# Substitutions in a minibinder against a Demequina ACT domain-containing protein

The target is an ACT domain-containing protein from Demequina.

Target sequence: MSTITQRWFAFIEVEDRSGASAALTGVFSERGVSFGSVSTLDVHDGRGTMSVEFAASERLAQVLVRTLERLAVVVSVALVRADDAGVRAVAVLTGIPSEPEVPAEVSVHRHDDAAGGITMLVGPLPSVSAAVAELRPRGATVQALTVLPPR

Starting binder sequence: SSTLFFIHISPAEDDPNGFKVVIIKMEEDGDTIKFKGNIFKLKKSFKSLSFKEKLEIAEEAKKKFS

Modelled complex:
Amino acid sequence: MSTITQRWFAFIEVEDRSGASAALTGVFSERGVSFGSVSTLDVHDGRGTMSVEFAASERLAQVLVRTLERLAVVVSVALVRADDAGVRAVAVLTGIPSEPEVPAEVSVHRHDDAAGGITMLVGPLPSVSAAVAELRPRGATVQALTVLPPR
Amino acid sequence: SSTLFFIHISPAEDDPNGFKVVIIKMEEDGDTIKFKGNIFKLKKSFKSLSFKEKLEIAEEAKKKFS
């Protein structure tokens, strides 16, 4: 059980200090774990939360979390299985019609800006991923795709 | 209720010496979710950005967000 590789998201709250990115990257690279994706969430008071996707056994994931928690730049770490039913995603798209067809559980938000319209899809990660996969061949440009921290 | 800013900084797809910033404000109140978003493009290589610089860019984007 603990040796089976699974996909994870780590939400890492970090302080604004020189070398923070290198320290985080080093924790993963020393154990041969590469990132799938990285996003920055909520920034305030010189702190930010990073969302990191990676593949590891549960045992290795727990080792990575404990190692991250010992870093001076890390305030906290939250670990979630990528297949957790509560995992929600946000996709930010451009170049699609204002009323795209998406799964019922995916909400669609449109916001105009100086560079044109921005469409945001919010919902369960599998549903948002499926919607993005349908829209890309129809001309959609994926500007960002990330997961939200747990509620 | 809660408010979350999601700020994503990545290479600009059309400029190797540029990067883009995607900012989303998400407000949750019970079952209601409201979103606003914007995308900015800046002339500096993504690979040259330190973590500190990324946080500074994100804080500035958050302050400018209306």
């Amino acid at each position: 059980m603990s040796t089976i590789t699974q996909r994870w998201f780590a939400f890492i709250e970090v302080e604004d200090r020189s070398g923070a990115s290198a320290a985080l990257t080093g924790v993963f690279s020393e154990r041969g774990v590469s990132f799938g994706s990285v996003s920055t969430l909520d920034v305030h008071d010189g702190r930010g939360t990073m969302s990191v996707e990676f593949a590891a056994s549960e045992r290795l994931a727990q080792v990575l979390v404990r190692t991250l928690e010992r870093l001076a730049v890390v305030v906290s770490v939250a670990l979630v299985r990528a297949d957790d039913a509560g995992v929600r995603a946000v996709a930010v798209l451009t170049g699609i019609p204002s009323e795209p067809e998406v799964p019922a559980e995916v909400s669609v938000h449109r916001h105009d800006d100086a560079a044109g319209g921005i469409t945001m899809l919010v919902g369960p990660l599998p549903s948002v991923s499926a919607a993005v996969a349908e829209l890309r061949p129809r001309g959609a440009t994926v500007q960002a795709l990330t997961v939200l921290p747990p509620r | 209720s809660s408010t979350l800013f999601f700020i994503h900084i990545s290479p600009a797809e059309d400029d190797p010496n540029g990067f883009k910033v995607v900012i989303i404000k998400m407000e949750e109140d019970g079952d209601t979710i409201k979103f606003k978003g914007n995308i900015f493009k800046l002339k500096k290589s993504f690979k040259s950005l330190s973590f500190k610089e990324k946080l500074e860019i994100a804080e500035e984007a958050k302050k400018k967000f209306s």

All structures and outcomes described here are computed predictions, plausible but untested by experiment.

## 1. E28W+E59V

Against the starting design, the first reference, E28W+E59V is computed to be strongly unfavorable. Binder Glu28, on strand 2, forms salt bridges with target Arg88 and Arg151, while Glu59, on the binder's helix, rests against target Val43 and hydrogen-bonds to the Gly46 backbone. Neither replacement is charged, which may be the cost, but the model cannot place the mutant reliably.

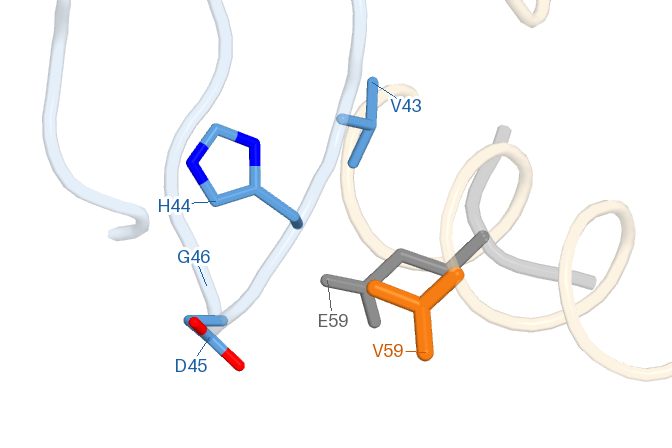
E59V overlaid on the reference pose near target Val43 and Gly46, with the old side chain gray, the new one orange and target residues blue. In every panel, a dashed line is a polar contact in that particular model; a bond that most other predictions lack is treated as absent in the text.

## 2. K20R+I39K

Predicted binding is greatly reduced by K20R+I39K. In the reference, binder Lys20 on strand 2 hydrogen-bonds to target Gln143, and binder Ile39 on strand 3 lies against target Ile118 and Gln143. A charge beside the nonpolar Ile118 is a plausible liability, although the mutant's position is too uncertain to show new contacts.

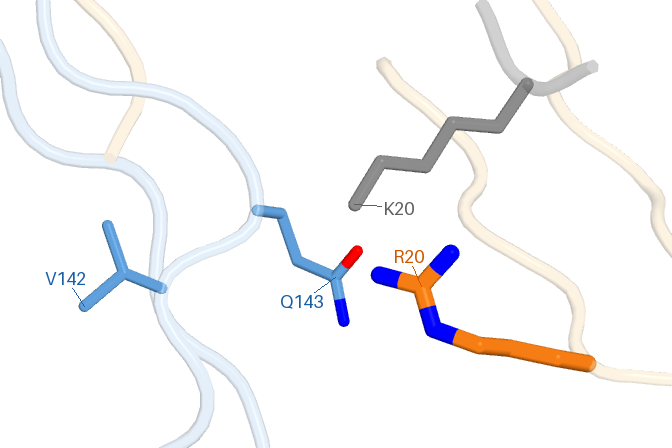
K20R overlaid on the reference pose, beside target Val142 and Gln143.

## 3. I24V+G37L

I24V+G37L comes out behind in the prediction. Shortening binder Ile24 on strand 2 leaves only a faint contact with target Val92. On strand 3, Leu37 reaches target Ile118 but lacks the backbone hydrogen bond that glycine makes to target His111, which now bonds to binder Phe35. The binder shifts, and its Val22, Met26 and Ile39 lose nonpolar contacts, perhaps because leucine needs too much room.

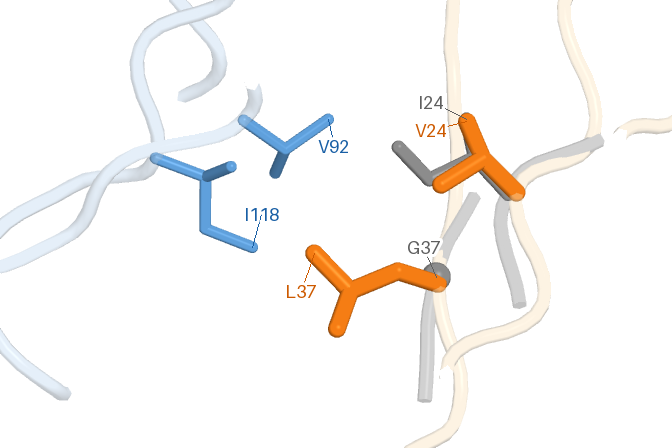
G37L and I24V near target Val92 and Ile118, with the old binder overlaid on the new pose.

## 4. E28Y

By the model, the E28Y mutant is less likely to bind. Tyrosine gives up the salt bridges to target Arg88 and Arg151 and finds no lasting partner. A new backbone hydrogen bond between binder Ile9 and target Val38 does not compensate. This single substitution suggests that the arginines favor a negative charge opposite them.

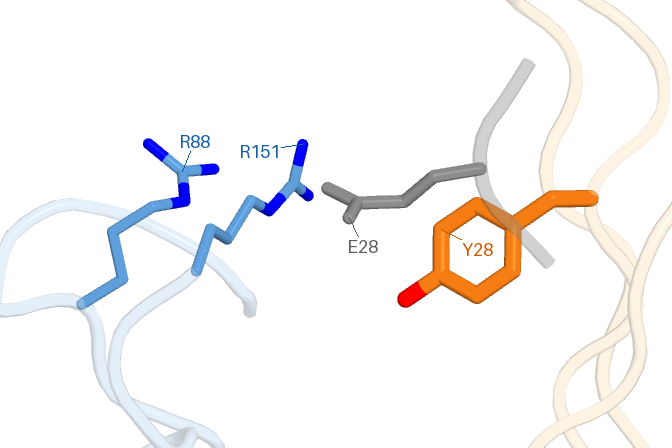
E28Y with target Arg88 and Arg151.

## 5. K20V+G37A

K20V+G37A is computed to be favorable and becomes the reference. Binder Val20 loses lysine's hydrogen bonds to target Gln143 and only grazes it. Binder Ala37 keeps the backbone bond to target His111 and adds contact with Val92 and Met120, so a methyl group may fit where leucine is too large.

The binder also shifts: its Ile9 pairs with the backbone of target Val38, its Ser10 meets target Ser37, and its Glu13 forms a salt bridge with target Arg136. Neither substitution can be credited alone.

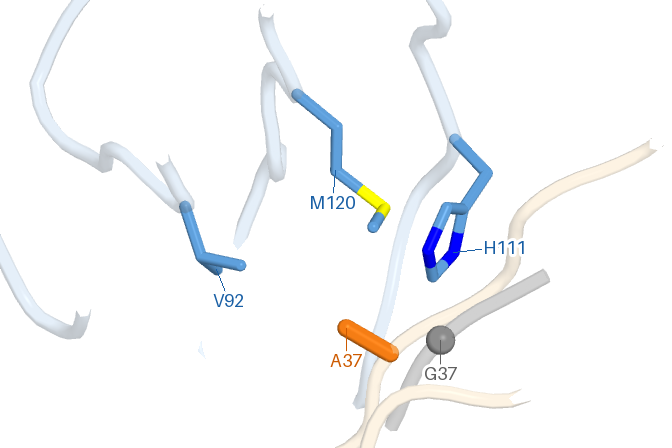
G37A with target Val92, His111 and Met120.

## 6. D14T

D14T is expected to reduce affinity. Asp14, in a binder loop, sits against target Thr141, whereas threonine hardly reaches it. The branched side chain may fit less well, or the loop may prefer aspartate for its shape.

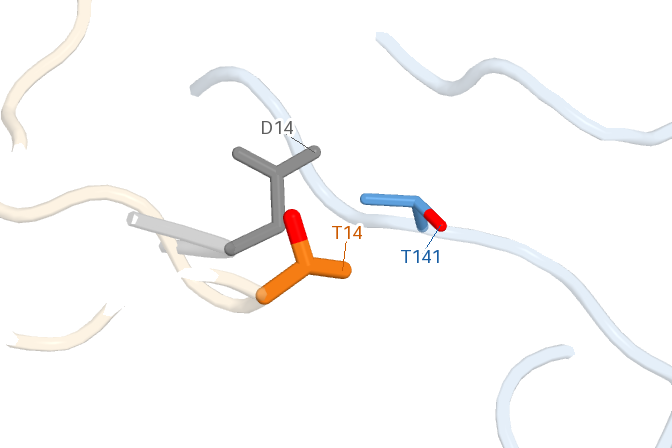
D14T beside target Thr141.

## 7. F6L+I9L

Predicted binding is improved with F6L+I9L, and both strand 1 substitutions are carried forward. Binder residue 6 trades contact with target Leu148 for Thr146, while residue 9 keeps its backbone bond to target Val38. Elsewhere, binder His8 gains a hydrogen bond to target Thr146, binder Met26 regains target Leu148, and binder Phe46 meets target Phe35. The benefit may come from these small adjustments together.

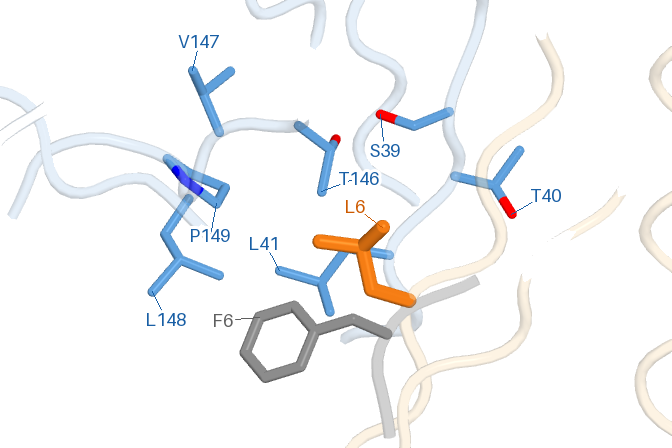
F6L among target Leu41, Thr146 and Leu148.

## 8. L9Q+V22M

L9Q+V22M leaves predicted binding essentially unchanged, so the reference stays. Binder Gln9 preserves the bond to target Val38, which uses only main-chain atoms. On strand 2, Met22 touches target Val92, Gln143 and Ala144 just as valine does, so its extra length brings no new partner.

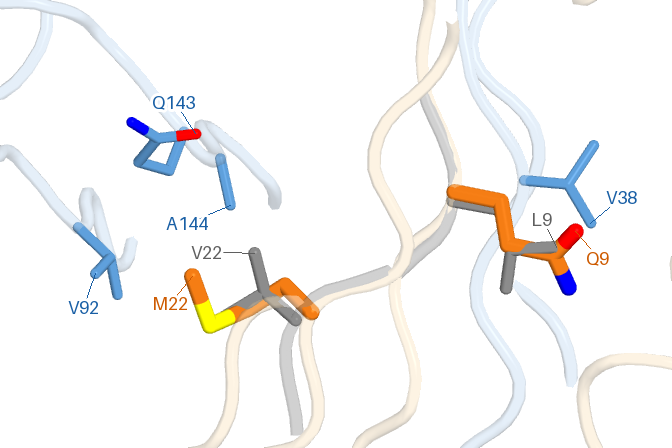
V22M and L9Q with target Val38, Val92, Gln143 and Ala144.

## 9. H8I

The H8I mutant falls far behind in the prediction. Binder His8, on strand 1, lies among target Ser39, Ala144 and Thr146 and hydrogen-bonds to the threonine. Isoleucine still touches Ala144 and Thr146, but loses Ser39 and has no polar group to offer. A site flanked by hydroxyl groups probably needs a side chain that can hydrogen-bond.

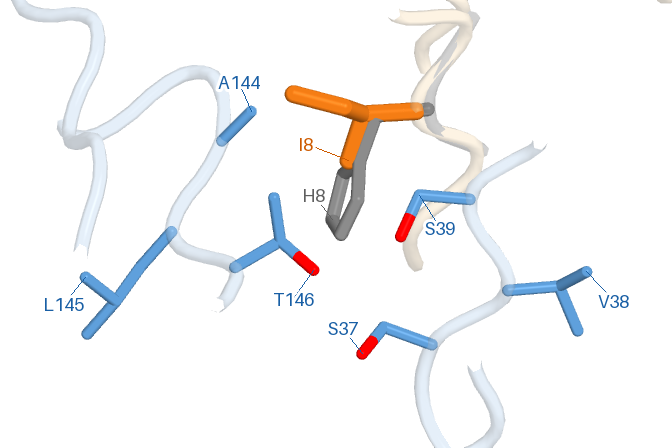
H8I among target Ser39, Ala144 and Thr146.

## 10. V20Q+K52T

V20Q+K52T is computed to be unfavorable. Binder Gln20 restores hydrogen bonding to target Gln143, and Thr52 on the binder's helix adds a hydrogen bond to target Ser21. Meanwhile, binder Ser10 and Glu13 lose packing against target Ser37 and Val142, respectively. New hydrogen bonds need not be a net gain, since polar groups must shed water to form them.

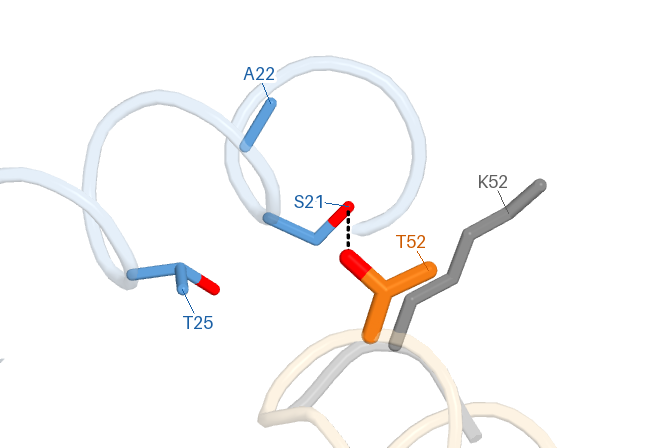
K52T near target Ser21, Ala22 and Thr25.

## 11. V20K+I23V

With V20K+I23V, predicted binding is reduced. Binder Lys20 again hydrogen-bonds to target Gln143, while residue 23 on the same strand has no persistent target contact in either form. As with Gln20, interactions with target Ser37 and Val142 are lost. A long polar residue at 20 may disturb the binder's Ser10 and Glu13, although no mutant tests it alone.

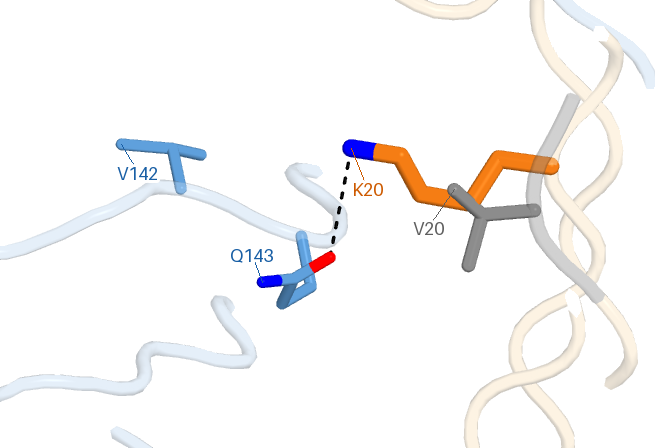
V20K beside target Val142 and Gln143.

## 12. F35W+F46V

F35W+F46V is expected to reduce affinity sharply. On binder strand 3, Trp35 retains target His109, Met120 and Val122 and adds Val90 and Leu148. In a binder loop, however, Val46 loses phenylalanine's hold on target Phe35, Gly36 and Ser37. Binder His8 also loses its bond to target Thr146. The uncovered patch, crowding by tryptophan, or both could be responsible.

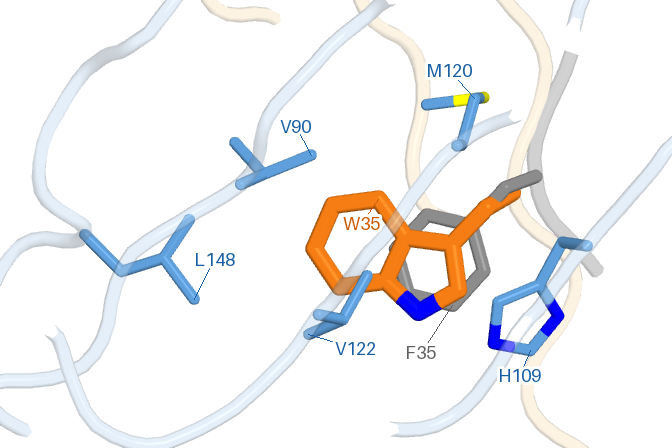
F35W among target Val90, His109, Met120, Val122 and Leu148.

## 13. P11K

The model makes the P11K mutant less likely to bind. Binder Pro11, on strand 1, only brushes target Gly36, and lysine makes no stable contact. The contacts explain little here; proline's rigidity may help shape the binder's backbone.

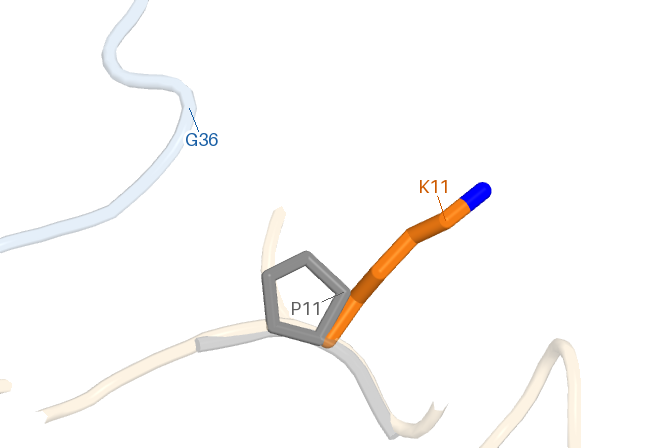
P11K near target Gly36.

## 14. A58M

A58M comes out ahead in the prediction and becomes the reference. Alanine on the binder's helix scarcely reaches target Thr40, whereas methionine extends across Val38, Ser39 and Thr40. Its long, flexible, nonpolar side chain probably fills space left open over this target strand. Binder Thr3 also gains a backbone bond with target His44, and binder His8 switches its hydrogen bond from target Thr146 to Ser39.

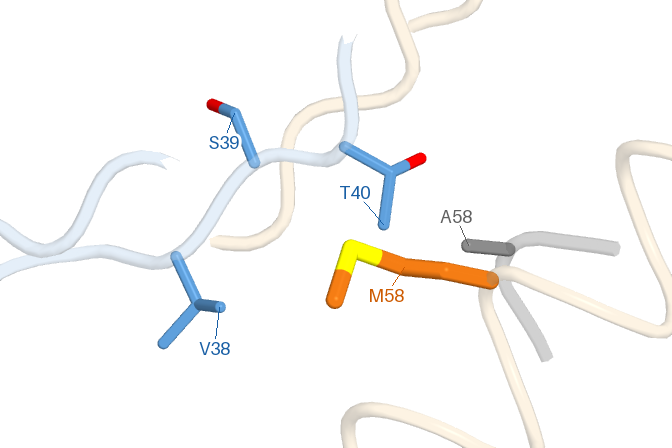
A58M with target Val38, Ser39 and Thr40.

## 15. I7L+V22Y

I7L+V22Y is computed to be highly unfavorable. In the reference, Ile7 on binder strand 1 pairs with the backbone of target Thr40, and binder Val22 nestles against target Val92, Gln143 and Ala144. No dependable arrangement emerges for the mutant. A rigid tyrosine ring may not fit where flexible methionine does, but Leu7 could also contribute.

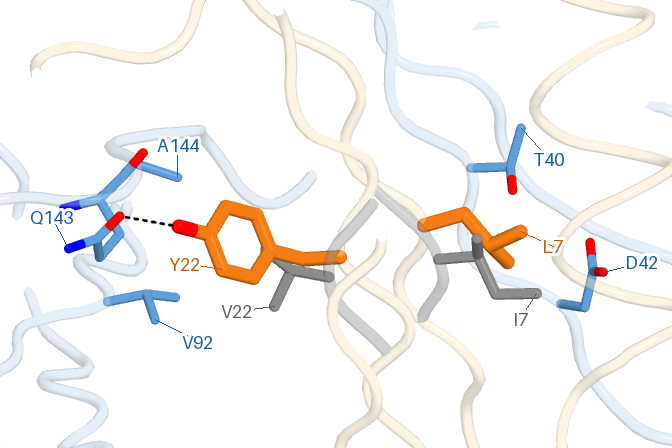
V22Y and I7L overlaid on the reference pose, near target Thr40, Val92, Gln143 and Ala144.

## 16. F51G

Predicted binding is about the same with F51G, which is not kept. Phe51 on the binder's helix contacts target Leu24, Thr25, Phe35, Val38 and Val52; glycine replaces all this with a backbone hydrogen bond to target Ser21. New contacts, from binder Leu9 to target Val38 and binder Leu55 to target Arg17 and Ser18, may offset the loss. A well-packed residue is not necessarily indispensable.

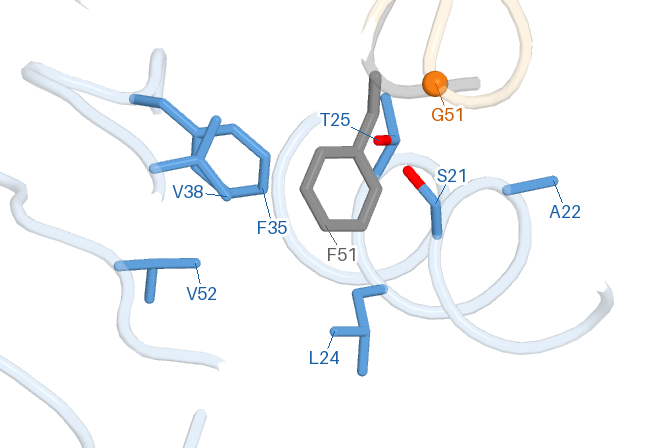
F51G with target Ser21, Leu24, Thr25, Phe35, Val38 and Val52.

## 17. F5N+K41A

F5N+K41A is computed to be roughly neutral, and the reference stands. On binder strand 1, Asn5 maintains the backbone bond to target Asp42. On strand 3, Ala41 gives up only a marginal contact with target Gln143. Neither original side chain appears to contribute much to the interface.

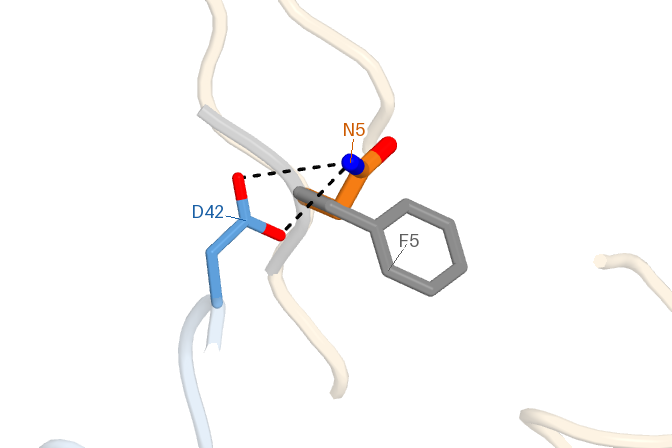
F5N beside target Asp42.

## 18. F5L

F5L comes out about level in the prediction and is not adopted. The backbone bond to target Asp42 persists, and no other contact changes. With phenylalanine, asparagine and leucine all tolerated, binder position 5 seems to act through its main chain.

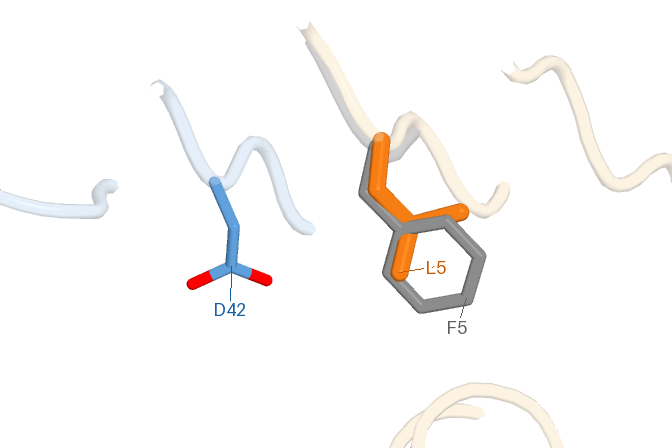
F5L beside target Asp42.

## 19. I39N+M58Q

By the model, I39N+M58Q is far less likely to bind. Binder Asn39 hydrogen-bonds to target Gln143 but loses Ile118. Binder Gln58 exchanges methionine's packing for hydrogen bonds to target Thr40 and the Val38 backbone. The binder's bonds to the backbones of target His44 and Val142 also disappear. Polar contacts seem a poor replacement for nonpolar packing at one or both positions.

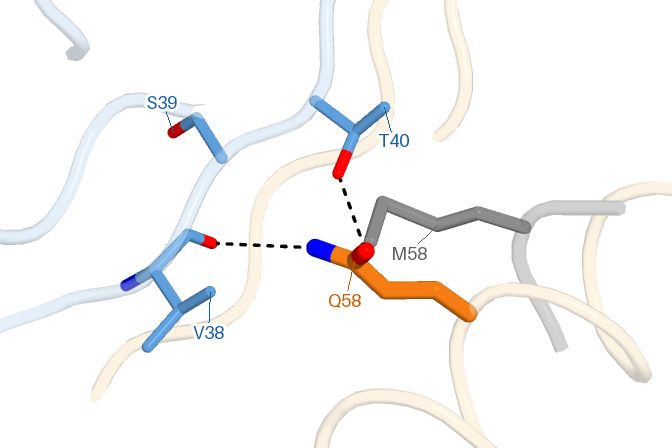
M58Q with target Val38, Ser39 and Thr40.

## The resulting design

The best design is mutant 14, which carries F6L+I9L+K20V+G37A+A58M and comes out far ahead of the starting design in the prediction.

Final binder sequence: SSTLFLIHLSPAEDDPNGFVVVIIKMEEDGDTIKFKANIFKLKKSFKSLSFKEKLEIMEEAKKKFS

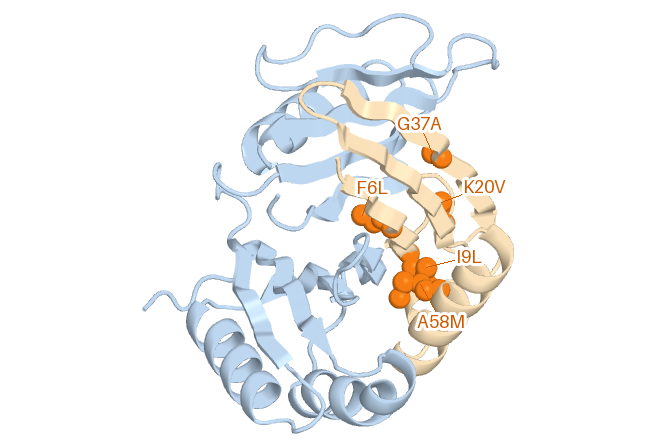
The whole final complex, with the target pale blue, the binder pale orange and side chains that differ from the start as orange spheres.

## What this target wants from a binder

The predictions favor a binder strand whose residues 3, 5, 7 and 9 pair with the backbone of target His44, Asp42, Thr40 and Val38. Side chains at 5 and 9 can vary. Position 8 favors histidine, which can hydrogen-bond to target Ser39 or Thr146.

Around this strand, the model favors nonpolar packing: binder Leu6 against target Leu41 and Thr146, binder Val22 and Ile24 against target Val92, binder Phe35 and Ile39 against target Ile118, and binder Phe46 against target Phe35. Methionine at 58, lying over target Val38 to Thr40, is the only gain traced to a single substitution. Small residues at binder positions 20 and 37, valine and alanine, are favored as a pair, while the ring at 51 appears dispensable. For charge, the favored design sets its Glu28 opposite target Arg88 and Arg151, and its Glu13 opposite target Arg136.

The predictions argue against the replacements tried for binder His8, Pro11, Asp14 and Glu28. Less certainly, because the evidence comes from paired substitutions, they favor avoiding long polar residues at 20, polar residues at 39 and 58, a small residue at 46, and the added bulk of Tyr22, Trp35 or Leu37.